Notes on a nanobody for the VapC ribonuclease of Emticicia

A phenylalanine stands out at this site: it sits on a helix with a second phenylalanine right behind it, an oily patch ringed by charged side chains. The target is the ribonuclease VapC from Emticicia, a member of a family best known as the toxins of bacterial toxin-antitoxin pairs. The binder is a nanobody. Structures and rankings alike were computed by a model; nothing was measured.

Target sequence, VapC: MVLLDTNVIIGYIRKDVSCPPERFISIITVGELKAFSIKSKWGAEKRLRLNKYLQTLQVLDIDEKISDIYAEIDAFSQGLHPEKKLTISSRNMGKNDLWIAATAYFFDIPLQTTDNDFDHLTEFGLKLDKASL

Starting nanobody sequence: QVQLVESGGGLVQPGGSLRLSCAASRSFDDDTNLGWYRQAPGKERESVASHFVTGTTLYADSVKGRFTISRDNAKNTVYLQMNSLKPEDTAVYYCTTRRLLEKHRSWGQGTQVTVSS

Residues are counted straight along each chain, not by an antibody scheme. The phenylalanine pair is F106 and F107 of the target, with K65, D63, D68 and D108 nearby. In the starting model, the binder's F52, V53, T54 and L58 (CDR2) covered F106, F107 and the neighbouring F24. D31 (CDR1) formed a salt bridge with K65. In CDR3, L100 and L101 lay against the helix carrying K65, I69 and E72, while R98 and R105 reached D108. Each candidate below was compared with the working design, the best found up to that point.

1. The first candidate carried T54N, a change in CDR2, and it ranked better than the starting design. T54 had only rested against F106 of the target. N54 kept that contact and added a hydrogen bond to D63, while R98 lost its bond to the backbone of Y105. The likely reason is polarity: an amide side chain suits a spot between an acid and an aromatic ring. N54 entered the working design.

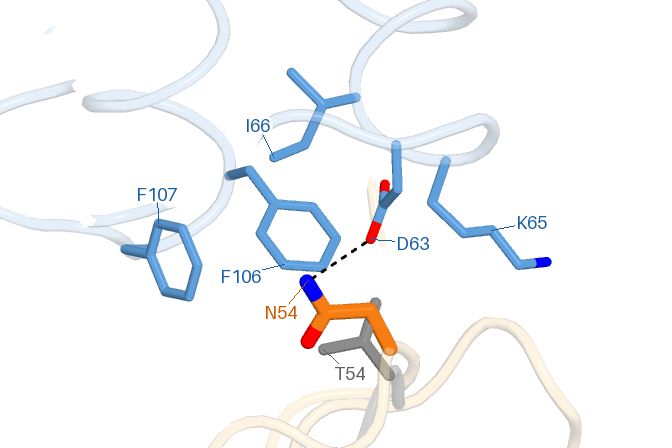
T54N in close-up, old side chain gray, new one orange, and target residues D63, K65, I66, F106 and F107 blue. In every panel, a dashed line is a polar contact in that particular model; some don't hold up in repeat predictions, and the text doesn't count them.

2. N54K came next, at the same CDR2 position, and the predicted ranking was far worse. N54 had hydrogen-bonded to D63 and touched F106. K54 still lay against D63, but without the hydrogen bond, and it left F106 for K65. Lysine might seem a natural partner for D63; the probable trouble is that it also brought its positive charge up to another lysine. The working design kept N54.

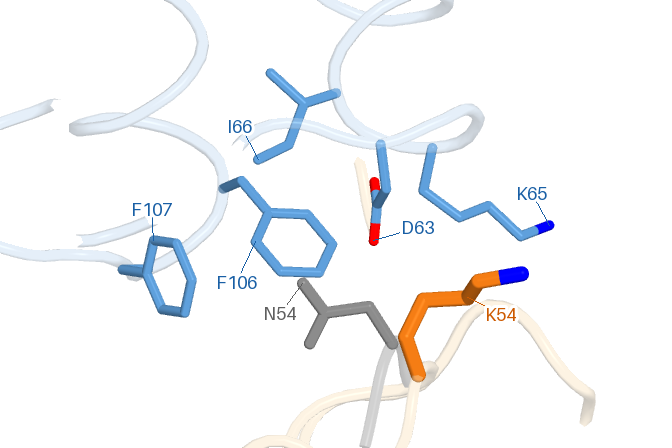
N54K in close-up, with target residues D63, K65, I66, F106 and F107.

3. L58I, near the end of CDR2, ranked about the same as the working design. L58 had been sitting against M1 and F24 of the target; I58 held both and also touched F107. Leucine and isoleucine are equally oily and nearly equal in size, which probably explains why so little moved. With no gain to bank, L58 stayed.

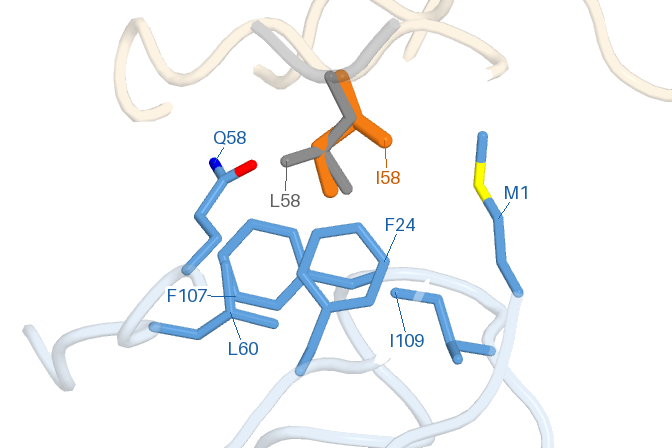
L58I in close-up, with target residues M1, F24, Q58, L60, F107 and I109.

4. Two neighbouring CDR2 changes were made together, V53A/N54S, and the candidate ranked worse. A53 touched K65 and F106 just as V53 had. S54 kept its contact with F106 but lost the hydrogen bond to D63, which the shorter serine side chain may not have reached. The pair alone could not show which change was to blame. Neither was adopted.

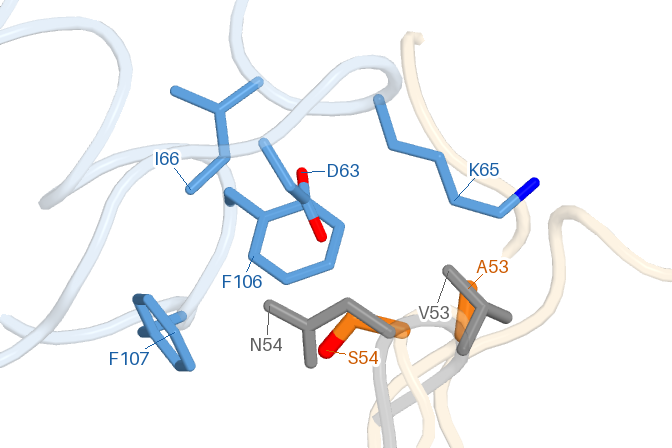
V53A/N54S in close-up, with target residues D63, K65, I66, F106 and F107.

5. V53A was then tested by itself, and this candidate ranked better. A53 lay against K65 and F106, the same two residues V53 had touched, so the contacts do not explain the gain. The comparison did clarify the previous candidate: with A53 in place, serine at 54 was predicted to be inferior to asparagine. A53 joined N54 in the working design.

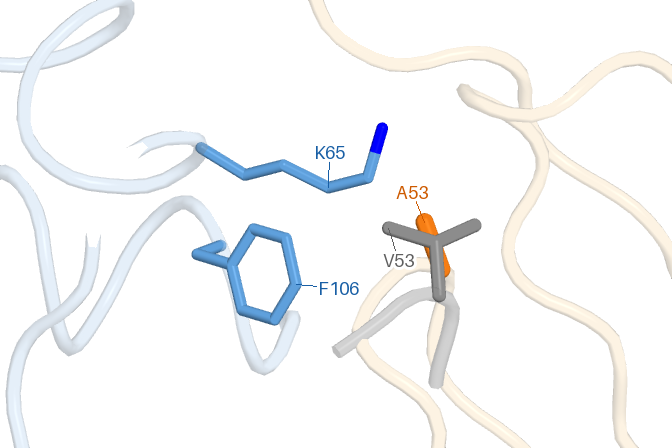
V53A in close-up, with target residues K65 and F106.

6. F52L/N54V, again in CDR2, ranked far worse. F52 had covered both F106 and F107; L52 reached only F107. N54 had bonded to D63 and touched F106, whereas V54 touched K65 and F106 and made no hydrogen bond. A53 also lost its contacts with both K65 and F106. Swapping an aromatic ring and an amide for two aliphatic side chains probably cost both stacking surface and polarity, but the shares cannot be separated. F52 and N54 were retained.

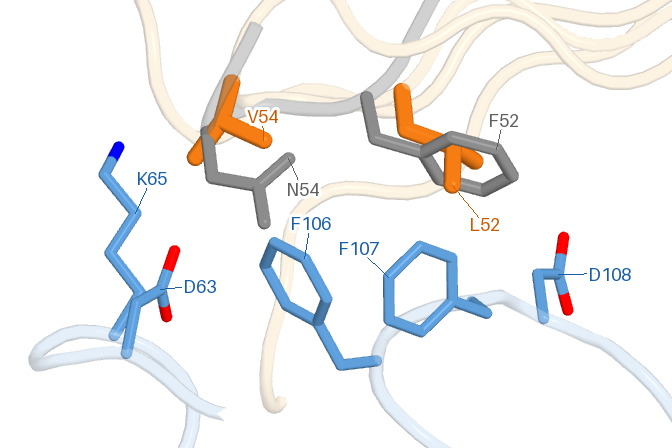
F52L/N54V in close-up, with target residues D63, K65, F106, F107 and D108.

7. Attention moved to the tip of CDR3 with L100Y/L101I, and the candidate ranked better. L100 had touched only F106. Y100 spread over K65, I69 and F106 and added a hydrogen bond to D68. I101 lay against D68, I69 and E72, giving up L101's contact with F124 and its backbone bond to Y105 but keeping the one to K84. Tyrosine plausibly suits a surface that mixes oily and charged groups; what I101 contributed on its own is unknown. Both changes were carried forward.

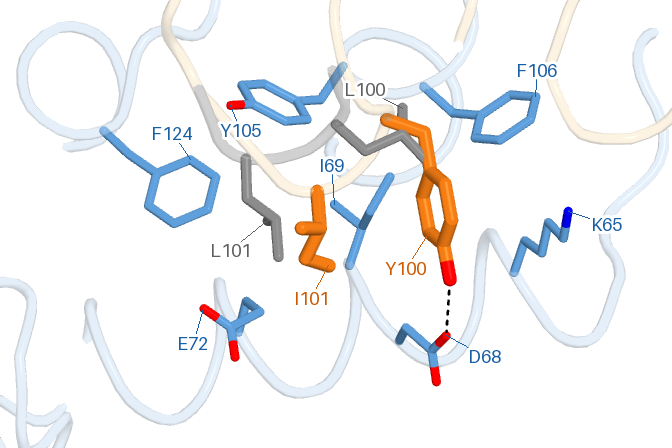
L100Y/L101I in close-up, with target residues K65, D68, I69, E72, Y105, F106 and F124.

8. N54Y put a large aromatic ring in CDR2, and the ranking fell far below the working design. N54 had held D63 by a hydrogen bond and rested on F106. Y54 lay against D63 only, without that bond, and A53 lost its contact with F106 as well. The ring was probably too bulky for the space asparagine had filled. N54 stayed.

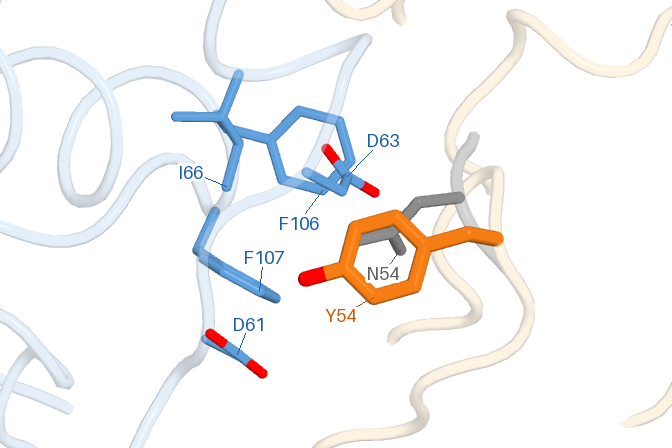
N54Y in close-up, with target residues D61, D63, I66, F106 and F107.

9. Y100N/K103L, both in CDR3, also ranked far worse. N100 still met I69 and F106 and bonded to the backbone of K65, but the hydrogen bond to D68 was gone. K103 had bonded to the backbone of E123 and, through its own backbone, to Y105; L103 merely grazed Y105, F124 and G125. The loss of polar contacts at both positions is a likely cause, though the two changes were never tested apart. Y100 and K103 remained.

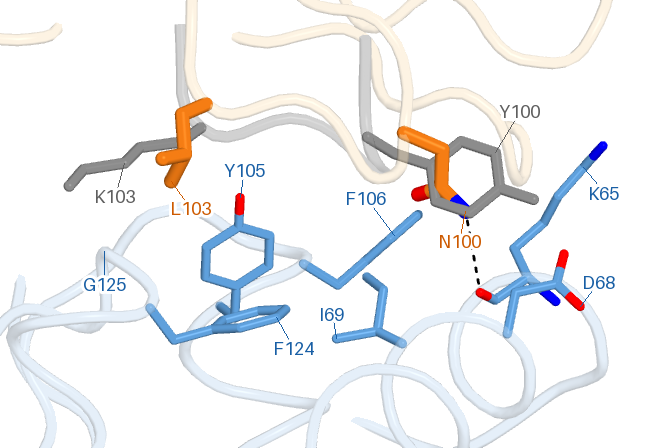
Y100N/K103L in close-up, with target residues K65, D68, I69, Y105, F106, F124 and G125.

10. D31E, in CDR1, ranked about the same. D31 had formed a salt bridge with K65, while the longer E31 settled into no lasting contact with the target. A53 meanwhile traded its backbone hydrogen bond to K65 for side-chain contact with it. Since the ranking held without the salt bridge, that bridge probably counted for little in the prediction. The working design went on with D31.

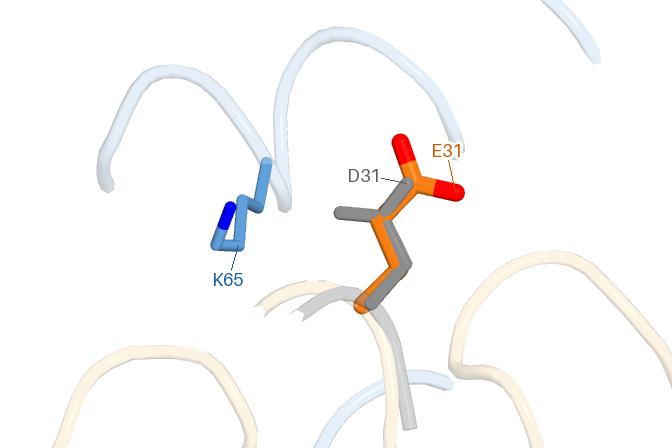
D31E in close-up, with target residue K65.

11. R98K, at the start of CDR3, made no real difference to the ranking. R98 had hydrogen-bonded to the backbone of Y105 and F106; K98 only skimmed Y105 and D108. Both side chains are positive, and keeping that charge near the acidic D108 may be what mattered most here. R98 was left in place.

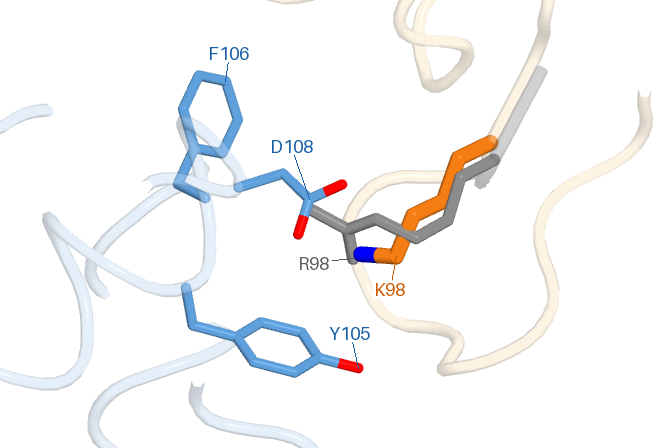
R98K in close-up, with target residues Y105, F106 and D108.

12. N54M returned to CDR2 and ranked far worse. On paper the methionine touched more of the target than N54 did, meeting D63, F106 and F107, but it could not replace the hydrogen bond to D63. An oily side chain beside an acid is a probable mismatch, and the extra contact with the phenylalanines did not make up for it. N54 held its place.

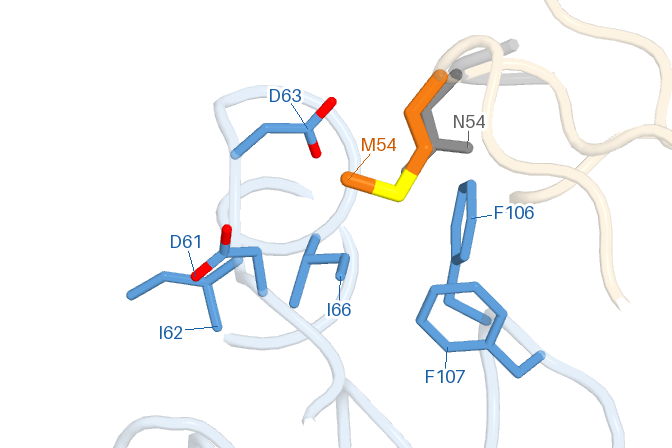
N54M in close-up, with target residues D61, I62, D63, I66, F106 and F107.

13. L58D/Y59F, a pair at the end of CDR2, ranked worse. D58 stayed against F24, where L58 had been, but an acid is poor company for a phenylalanine, which is the likeliest reason for the drop. Y59 had only brushed M1, and F59 lost even that. F52 also lost its contact with F106. The share of each change is unresolved, and L58 and Y59 were kept.

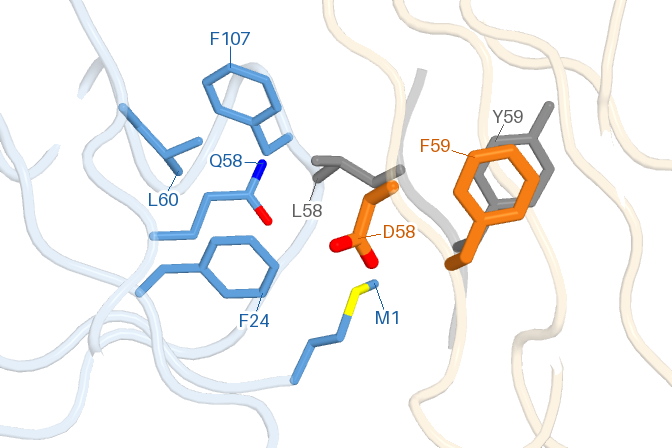
L58D/Y59F in close-up, with target residues M1, F24, Q58, L60 and F107.

14. N54G stripped the side chain from position 54, and the candidate ranked worse, though not by the wide margin seen with lysine, tyrosine or methionine there. G54 did no more than graze K65; the bond to D63 and the contact with F106 both vanished. The backbone hydrogen bonds from D30 and A53 to K65 went too. With no side chain, glycine had nothing to offer D63. N54 stayed.

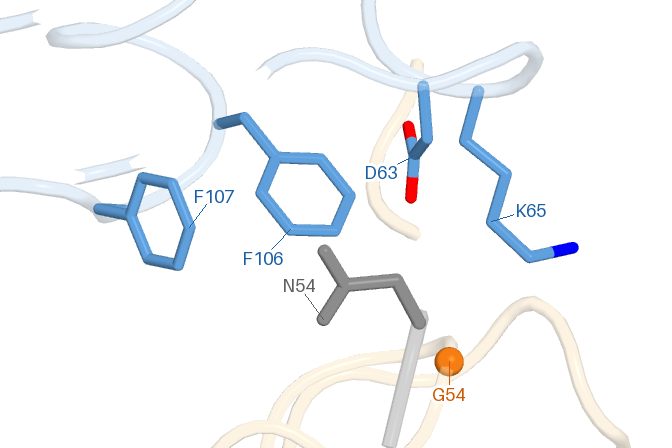
N54G in close-up, with target residues D63, K65, F106 and F107.

15. F52W exchanged one aromatic residue for a larger one in CDR2, and the ranking was far worse. W52 touched F106 and F107 exactly as F52 had, and R98 even gained contact with D108. The listed contacts therefore do not account for the fall; the extra bulk of tryptophan is a possible cause, no more. F52 was retained.

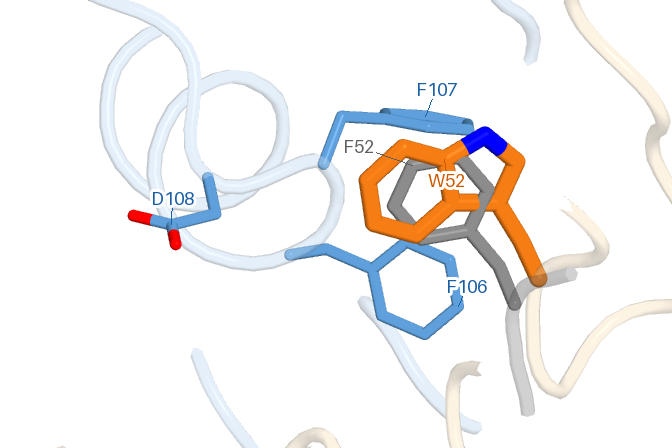
F52W in close-up, with target residues F106, F107 and D108.

16. N54K was tried again, now alongside A53, Y100 and I101, and it once more ranked far worse. K54 lay against D63 and K65, having lost both the hydrogen bond to D63 and the contact with F106. The new surroundings did not rescue it, which fits the earlier inference that a positive side chain is unwelcome so near K65. The working design was unchanged.

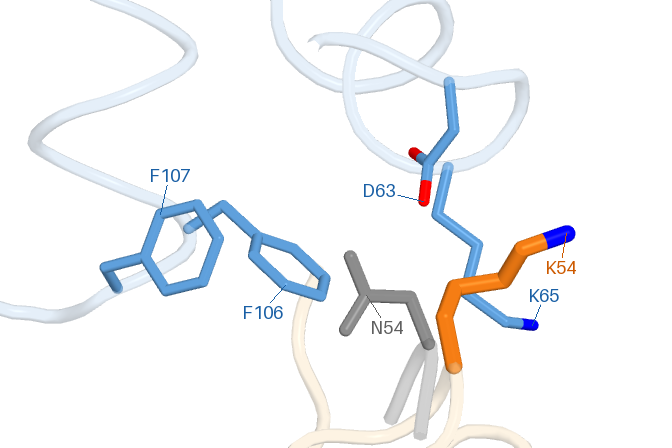
N54K in close-up, with target residues D63, K65, F106 and F107.

17. A53V restored the original valine in CDR2, and the candidate ranked about the same. V53 touched K65 and F106, while A53 had rested on F106 and bonded to K65 through its backbone. R98 gained a salt bridge with D108, and I101 lost I69. Alanine's earlier advantage did not reappear with the new CDR3, so the preference at this position looks weak or dependent on its surroundings. A53 was kept.

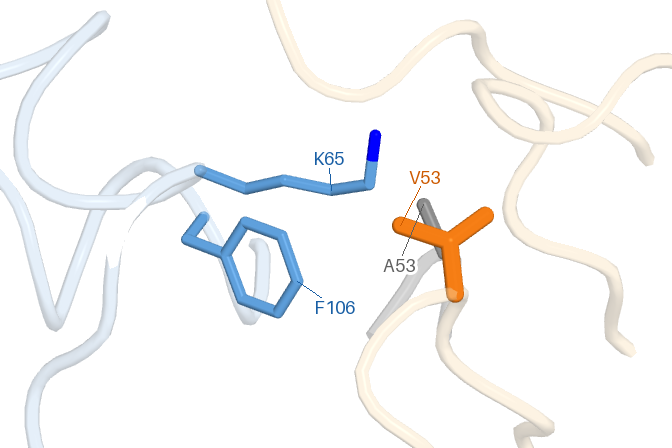
A53V in close-up, with target residues K65 and F106.

18. R98E reversed the charge at the start of CDR3, and the candidate ranked worse. R98's hydrogen bonds to the backbone of Y105 and F106 disappeared, and E98 ended up close to D108, another acid. Repulsion between the two is the likely reason, since lysine, which kept the positive charge, had held level. I101 also lost its contacts with D68 and I69. R98 stayed.

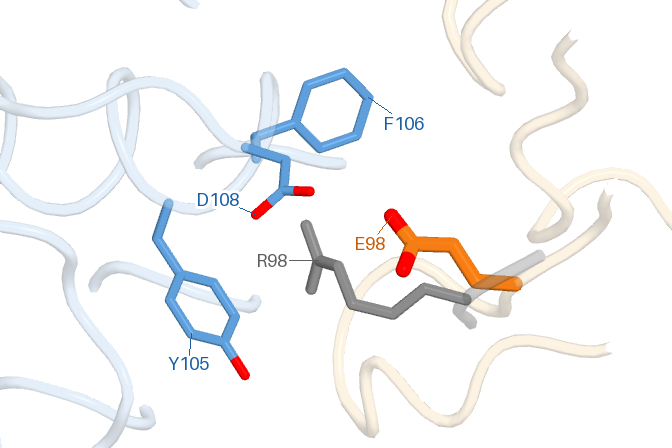
R98E in close-up, with target residues Y105, F106 and D108.

The best design overall was the one reached with L100Y/L101I. It differs from the start by V53A, T54N, L100Y and L101I, and its predicted ranking was far better than the starting design's.

Final nanobody sequence: QVQLVESGGGLVQPGGSLRLSCAASRSFDDDTNLGWYRQAPGKERESVASHFANGTTLYADSVKGRFTISRDNAKNTVYLQMNSLKPEDTAVYYCTTRRYIEKHRSWGQGTQVTVSS

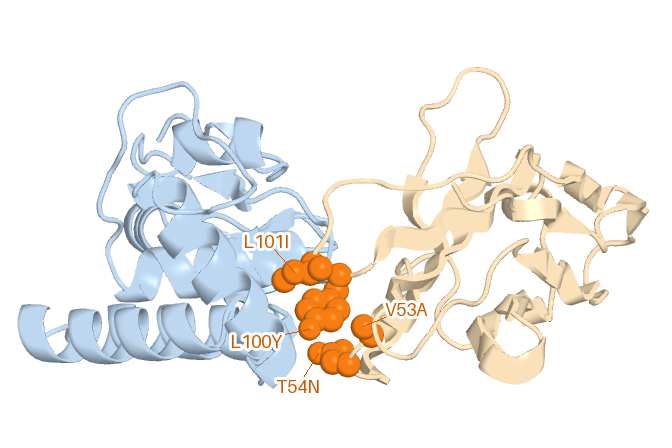
The whole final complex, target pale blue and binder pale orange, with the side chains that differ from the start as orange spheres.

What this target wants from a binder, as far as the predictions go, is a CDR2 that covers the phenylalanine pair and a CDR3 that meets the neighbouring helix with mixed chemistry. Position 54 gave the clearest lesson. Asparagine, bonded to D63 and resting on F106, was favored over threonine, serine, glycine, lysine, tyrosine and methionine, and every one of those lacked the bond to D63. Valine lacked it too, but was tried only together with F52L.

At position 52 the predictions favor phenylalanine against F106 and F107. Tryptophan fared far worse despite the same contacts, so touching the right residues is not enough. Position 53 accepts a small aliphatic residue, with alanine or valine nearly interchangeable in the final setting. Position 58 should stay oily to face F24: leucine and isoleucine were equivalent, and aspartate looked unfavorable, though it came with Y59F.

In CDR3, tyrosine at 100 is favored for reaching K65, I69, F106 and D68, with the caveat that it arrived together with I101 and that its replacement by asparagine was tested only alongside K103L. Position 98 calls for a positive side chain, arginine or lysine, and an acid near D108 is best avoided. At position 31 either acid will do. More broadly, the predictions advise against placing a positive charge at position 54, beside K65, and against trading a well-placed hydrogen bond for extra oily contact.